The target is a DUF2922 domain-containing protein from Lactobacillus.

Target sequence: MNKVLKLIFNNSKGKTSVITLHNPKSVDADTAKAAMQKIIDANIFDNAEINPYATIVGAKYYETQSTPIFDAE

Starting nanobody binder, numbered sequentially along the chain: QVQLQESGGGLVQPGGSLRLSCTASESLSSLIFVGWYRQISGKERELVARIDISLDLTDYSDSVKGRFTITRDNTKNTVYLQMNSLKRGDTAVYYCNAHRLTYDGLRSIWGQGTQVTVSS

A model of the two together, with the target as the first chain:
Amino acid sequence: MNKVLKLIFNNSKGKTSVITLHNPKSVDADTAKAAMQKIIDANIFDNAEINPYATIVGAKYYETQSTPIFDAE
Amino acid sequence: QVQLQESGGGLVQPGGSLRLSCTASESLSSLIFVGWYRQISGKERELVARIDISLDLTDYSDSVKGRFTITRDNTKNTVYLQMNSLKRGDTAVYYCNAHRLTYDGLRSIWGQGTQVTVSS
Repeated sequence: MNKVLKLIFNNSKGKTSVITLHNPKSVDADTAKAAMQKIIDANIFDNAEINPYATIVGAKYYETQSTPIFDAE
Repeated sequence: QVQLQESGGGLVQPGGSLRLSCTASESLSSLIFVGWYRQISGKERELVARIDISLDLTDYSDSVKGRFTITRDNTKNTVYLQMNSLKRGDTAVYYCNAHRLTYDGLRSIWGQGTQVTVSS
């Protein structure tokens, strides 16, 4: 079972940018929002034409599951 | 807790090259930013290079652009700093830094540092 935490932002051109964290810790909404705001405020990728982290869209956990039909010996 | 282990520092002549390694105690995919800072004697710690793990974006200080390259190897949980055309002004303690989101917020994690000395 794969579980990831997706932190979803809009970039400065209005398109989405997503931080995907594998093996995430449990975080509540206020903690996630505060962390995302710190990432926005850091504004660290100054040499890109597009600011990848301009506004917060949301955060969600995403889980996927696979069931094998067969595996090669 | 995530731990960062630096290696690769040492003594080198001006114009020489070194490669620093930073190995994380867990997968890089659990980290947001991983990078290198340095502390030149008598100065505050300053950014050298950083990679955004999810977006694969890099950022360099102006003083190292064109000379230093940050890369990663996810299979080894390792981030590298290739330092070419080294100058005496690059002499510093180099620290690996990473950011991780925990239950109580965005946490900054530091390695113990590795000395780089550029001297003839």

All structures and binding effects described here are computed, and none come from measurements.

## Trial 1: position 31

L to M at position 31, in the binder's CDR1, is predicted to be affinity-neutral. Either side chain only grazes target L21, so there is little to gain or lose locally. Binder R100 loses its hydrogen bond to the backbone of target N23 and its contact with target K25, at no apparent cost. The edit is not kept.

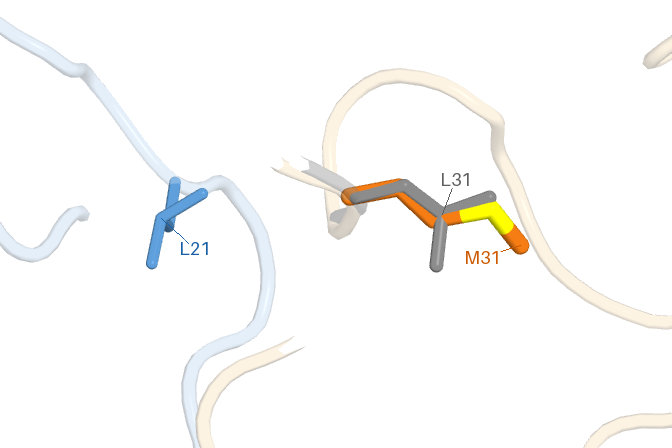
L to M at binder position 31 beside target L21, with the old side chain gray, the new one orange and target residues blue. In every panel, a dashed line is a polar contact in that particular model; the text follows the consensus of the predictions, so the two can differ.

## Trial 2: position 101

L to M at position 101, in CDR3, yields a binder predicted to grip the target less firmly. Leucine sits against the hydrophobic target residues L7, L21 and V27. Methionine keeps L7 and V27 but trades L21 for A35, and binder R100 loses its backbone bond. Leucine's shape probably fits this patch better, and it stays.

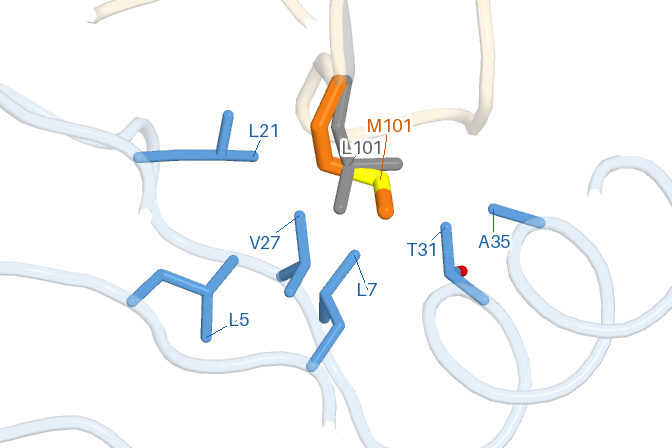
L to M at position 101, among target L7, L21, V27 and A35.

## Trial 3: position 102

Modeling suggests that with T to G at position 102, the binder retains its affinity. This CDR3 residue lies only loosely near target K25, V27 and T31, before and after, so its side chain seems to contribute little. The starting design remains the best design so far.

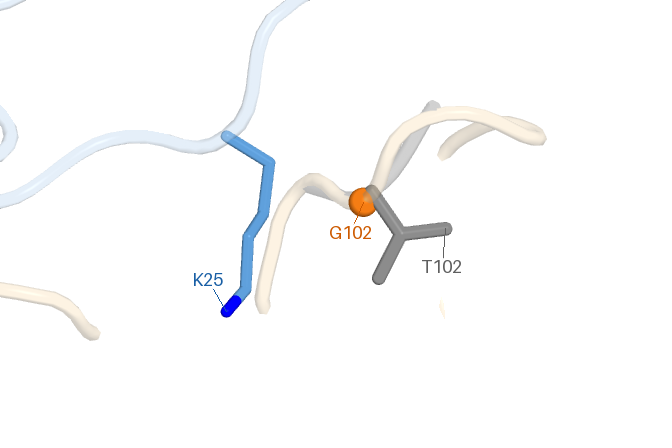
T to G at position 102, near target K25.

## Trial 4: position 59

With D to T at position 59, in CDR2, predicted affinity stays put. Aspartate rests against target F45, whereas threonine merely skims target I44, F45 and D46. Binder D52 also loses contact with F45, and binder L57 with target P52. These contacts appear dispensable here, and the edit is set aside.

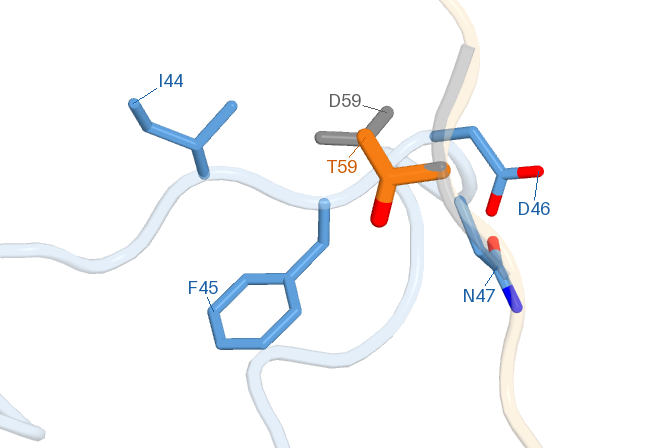
D to T at position 59, near target I44, F45 and D46.

## Trial 5: position 54

For binding to the target, S to I at position 54 is predicted to be strongly detrimental. This CDR2 serine nestles against target I19 and hydrogen-bonds to the backbone of target T20. With isoleucine, no reliable bound arrangement emerges. A larger side chain may not fit so close to the target strand, and this one has no hydroxyl to offer. Serine stays.

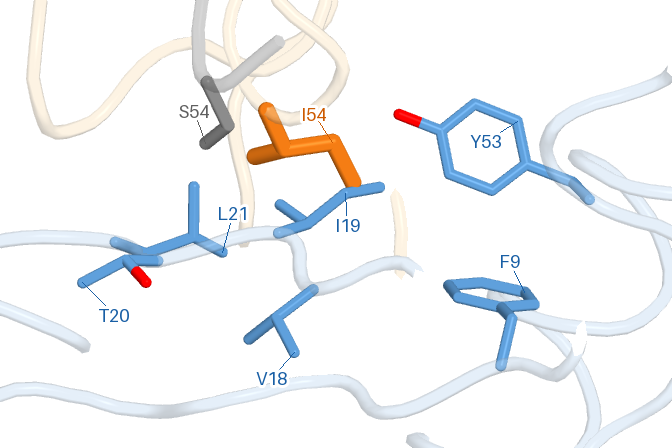
S to I at position 54, laid onto the earlier design's pose near target I19 and T20.

## Trial 6: position 54

With S to T at position 54, the binder is expected to bind far more loosely. Again the complex cannot be modeled with confidence, and the edit is dropped. Threonine keeps a hydroxyl and adds only a methyl group, so hydrogen-bonding ability alone is not enough. The likely constraint is space beside target I19 and T20.

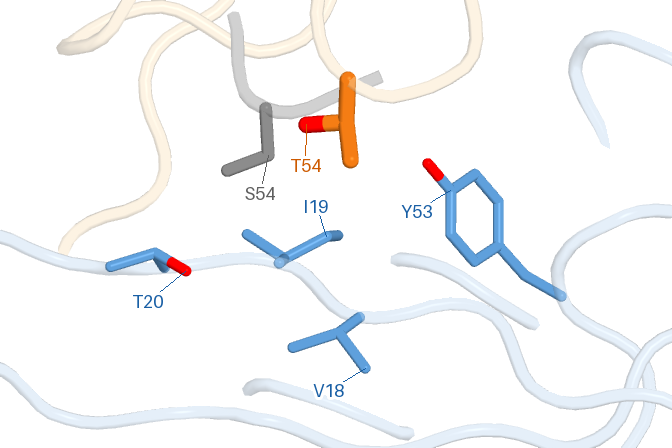
S to T at position 54, near target I19 and T20.

## Trial 7: positions 33 and 58

F to L at position 33 together with T to Y at position 58 is predicted to reduce affinity. In CDR1, phenylalanine spans target I39, I44, F45 and Y53, while leucine reaches only I44. Binder I32 also loses target I39. Position 58, in CDR2, just brushes target F45 either way. Losing the broad aromatic ring is the likelier cause, though the edits are not tested separately. Neither is kept.

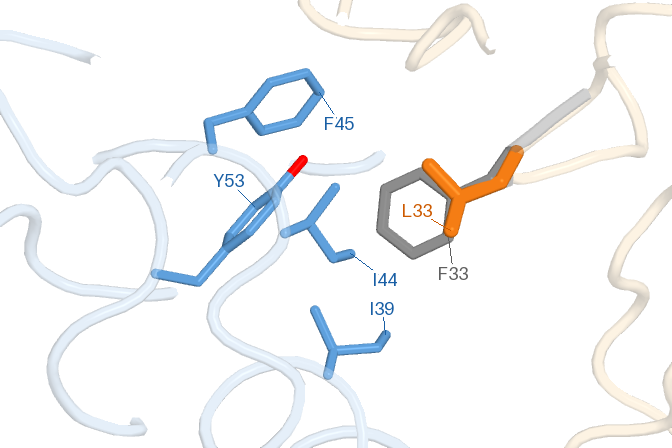
F to L at position 33, facing target I39, I44, F45 and Y53.

## Trial 8: position 55

L to D at position 55, in CDR2, yields a binder predicted to grip much less firmly. Leucine lies against the rings of target P52 and Y53, and the aspartate variant has no trustworthy modeled position on the target. Placing a charge against these rings probably costs hydration without supplying a partner. Leucine stays.

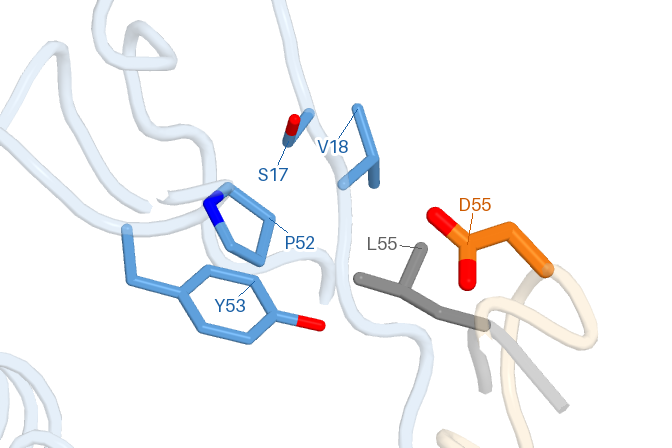
L to D at position 55, near target P52 and Y53.

## Trial 9: position 50

Modeling suggests that with R to I at position 50, in CDR2, the binder gains affinity. Arginine contacts target I44, while isoleucine contacts both I44 and F45. A compact nonpolar side chain plausibly suits this greasy loop better than a long, charged one. Binder D59 also gains a hydrogen bond to target N47, while binder R100 lets go of target N23 and K25. This becomes the best design so far.

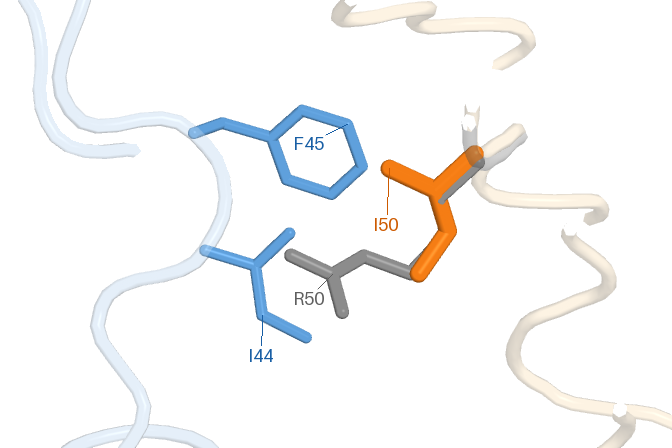
R to I at position 50, beside target I44 and F45.

## Trial 10: position 59

With D to V at position 59, affinity will probably stay level. Valine keeps the contact with target F45 but cannot hydrogen-bond to target N47. Binder I50 loses F45, and binder R100 regains target K25. Together with the threonine result, this suggests a tolerant position. Aspartate is retained.

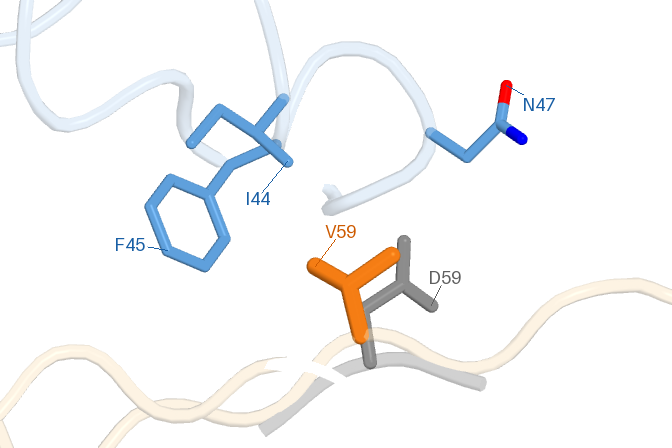
D to V at position 59, near target F45 and N47.

## Trial 11: positions 33 and 50

F to M at position 33 with I to M at position 50 is predicted to be very detrimental to binding. M50 still touches target I44 and F45, but M33 keeps only F45, giving up target I39, I44 and Y53. Binder R100 regains target K25. The pattern again points to the ring at position 33, although M50 may share the blame. Both edits are discarded.

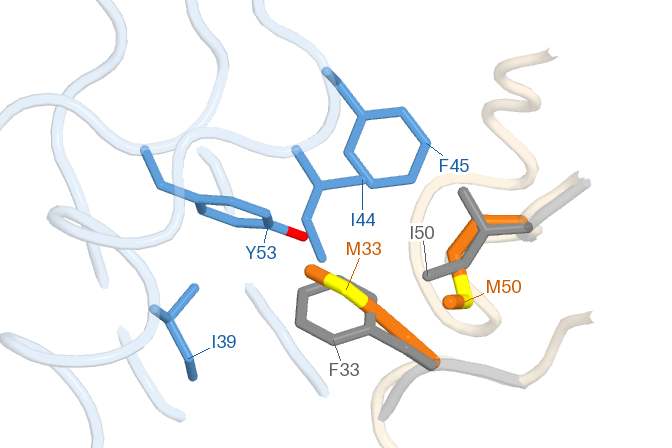
F to M at position 33 and I to M at position 50, near target I39, I44, F45 and Y53.

## Trial 12: position 30

With S to G at position 30, in CDR1, the binder is expected to bind as before. Both residues make only glancing contact with target L21 and H22, so the serine hydroxyl seems to do little. The edit is not carried forward.

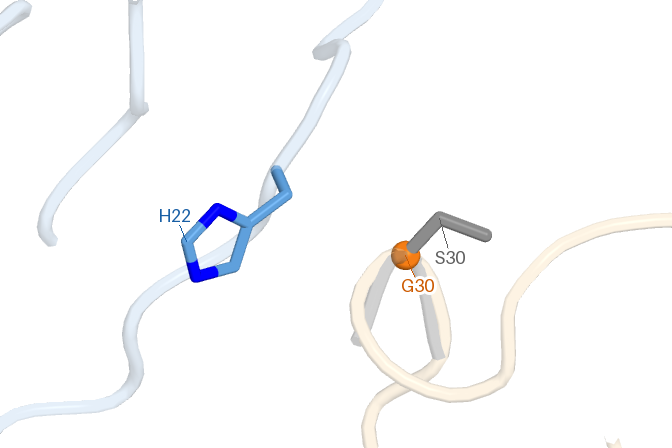
S to G at position 30, near target H22.

## Trial 13: position 103

Y to E at position 103, in CDR3, is predicted to enhance affinity. Both residues sit loosely by target K25, S26, V27 and T31, so direct contacts do not explain the gain. A flexible polar side chain may suit this edge better than a bulky ring. Binder R100 recovers its contacts with target N23 and K25, while binder D59 loses its bond to target N47. The variant is now the best design so far.

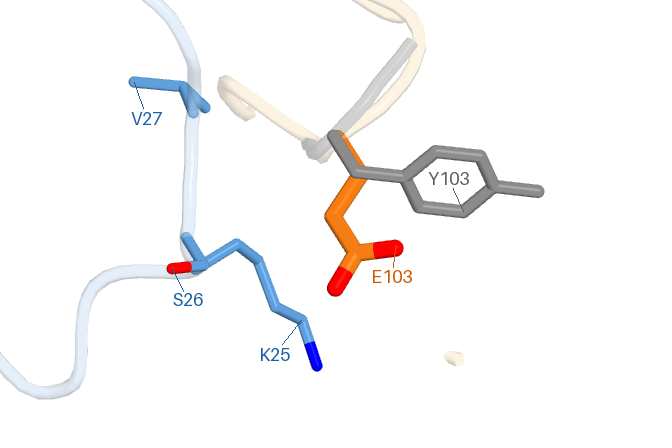
Y to E at position 103, near target K25, S26 and V27.

## Trial 14: position 107

R to H at position 107 yields a binder predicted to grip just as firmly. Neither side chain at this CDR3 position touches the target consistently, which fits the indifference to size and charge. Arginine remains.

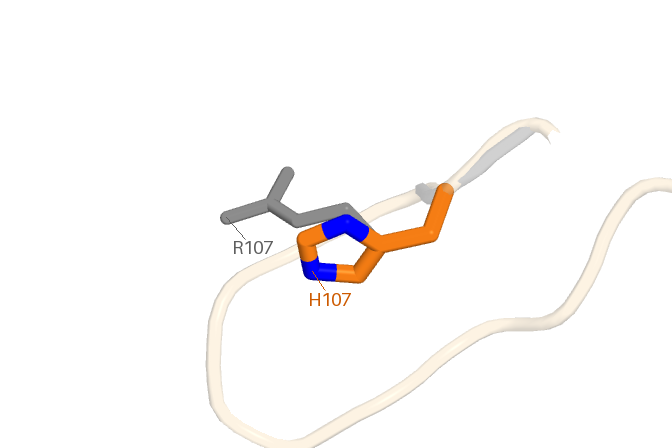
R to H at position 107, with no target residue close enough to draw.

## Trial 15: positions 29 and 99

Modeling suggests that with S to L at position 29 and H to L at position 99, the binder gains affinity. In CDR1, L29 lies against target H22 and keeps serine's backbone-to-backbone hydrogen bond to it. Position 99, in CDR3, has no lasting target contact either way.

Binder D59 regains its bond to target N47, while binder F33 loses target I39 and binder R100 loses target N23 and K25. These shifts do not clearly explain the gain, and neither edit can be credited alone. Both enter the best design so far.

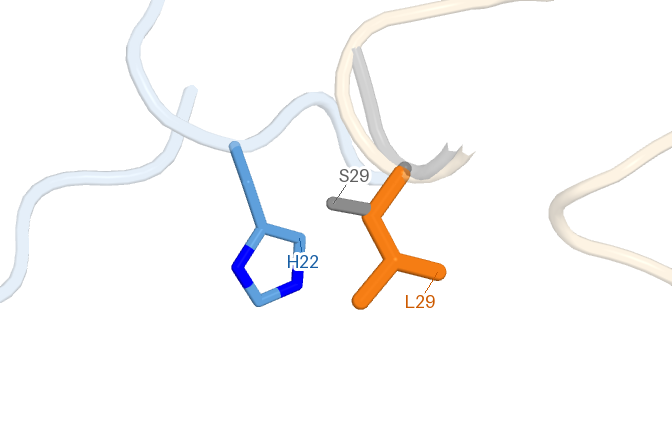
S to L at position 29, beside target H22.

## Trial 16: positions 54 and 57

With S to R at position 54 and L to F at position 57, predicted affinity falls sharply. Arginine touches target T20 but loses serine's bond to its backbone and the contact with target I19. In the same loop, F57 keeps leucine's contacts with target F45 and P52. Binder L55 loses target Y53, though binder F33 regains target I39. Given the earlier single edits, crowding at position 54 is the main suspect. Neither edit is kept.

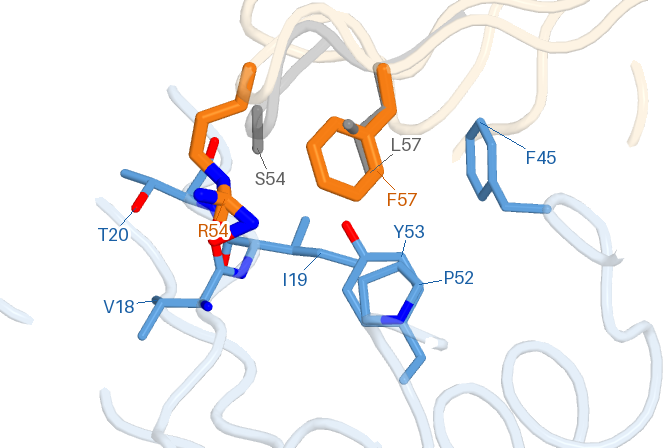
S to R at position 54 and L to F at position 57, near target I19, T20, F45 and P52.

## Trial 17: positions 30 and 101

S to D at position 30 with L to V at position 101 is predicted to be detrimental to binding. D30 stays peripheral, lightly touching target L21, H22 and now N23. The shorter V101 holds target L21 but loses L7 and V27, while binder L106 picks up target I39. As with methionine, poorer coverage of leucine's patch is a plausible cause, though D30 may contribute. The pair is dropped.

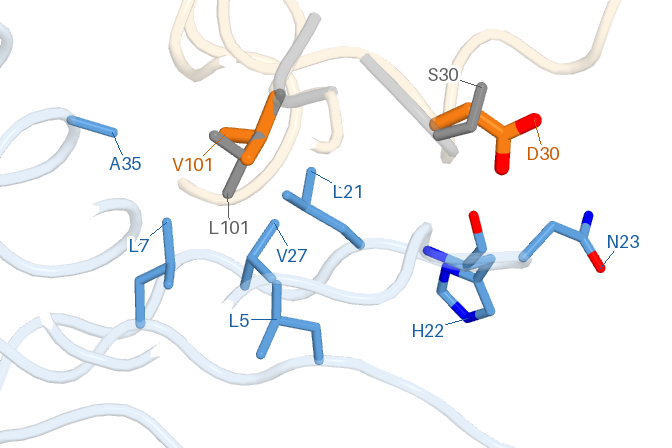
S to D at position 30 and L to V at position 101, near target L7, L21, H22, N23 and V27.

## Trial 18: position 52

With D to Y at position 52, in CDR2, the binder is expected to bind much more loosely. Aspartate touches target F45 and hydrogen-bonds to target Y53. Tyrosine contacts target I44, F45 and Y53, but the hydrogen bond disappears and binder F33 loses both F45 and Y53. Binder L57 also loses target P52, while binder L55 gains it and binder R100 regains target N23 and K25. The new ring appears to compete with F33 for the same surface. Aspartate stays.

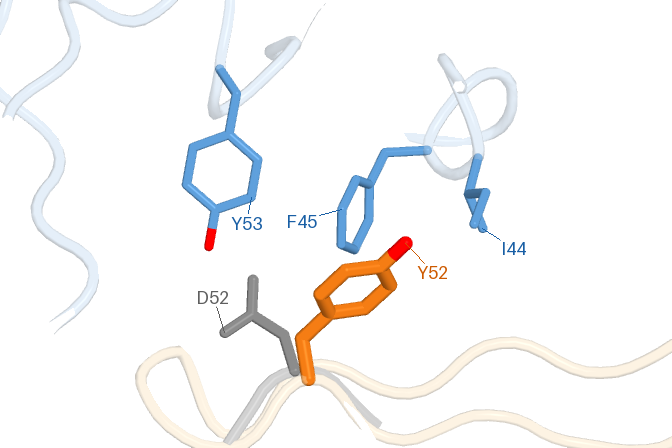
D to Y at position 52, beside target I44, F45 and Y53.

## Trial 19: position 103

E to Q at position 103 is predicted to be affinity-neutral. Glutamine has the same faint contacts with target K25, S26, V27 and T31. Because removing the charge makes little difference, the earlier gain probably does not rest on attraction to K25. Glutamate is retained.

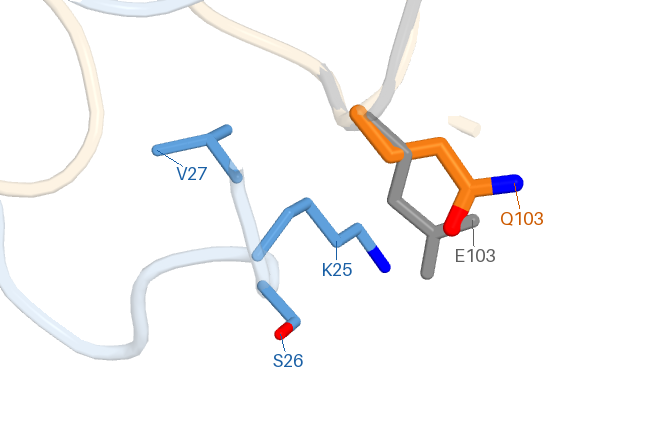
E to Q at position 103, near target K25, S26 and V27.

## The final design

The best design overall comes from trial 15. It carries S to L at position 29, R to I at position 50, H to L at position 99 and Y to E at position 103. Its interface is modeled with confidence, and its predicted binding is far better than the starting design's.

Final sequence: QVQLQESGGGLVQPGGSLRLSCTASESLLSLIFVGWYRQISGKERELVAIIDISLDLTDYSDSVKGRFTITRDNTKNTVYLQMNSLKRGDTAVYYCNALRLTEDGLRSIWGQGTQVTVSS

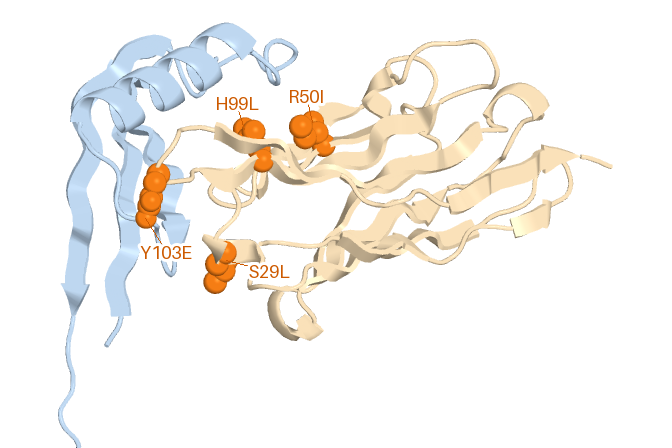
The final complex, with the target pale blue, the binder pale orange and side chains that differ from the start as orange spheres.

## What this target wants

The predictions favor nonpolar cover for the target's hydrophobic patches. Around target I44, F45, P52 and Y53, that means an aromatic ring at binder position 33, isoleucine rather than arginine at 50, and leucine at 55, supported by binder L57. Target L7, L21 and V27 are best served by leucine at binder position 101. Binder I32 and L106, never varied, add contacts along the target's strands and helix.

The favored polar residues are small. Binder S54 bonds to the backbone of target T20, and binder D52 bonds to target Y53. Binder position 29 holds target H22 through a backbone bond, with leucine favored there in combination with leucine at 99. At the edge, glutamate or glutamine is preferred to tyrosine at binder position 103, while positions 30, 31, 59, 102 and 107 tolerate the single edits tried.

The predictions argue against enlarging binder position 54, putting aspartate at 55, crowding a ring into 52, or replacing F33 or L101 with side chains that cover less of their patches.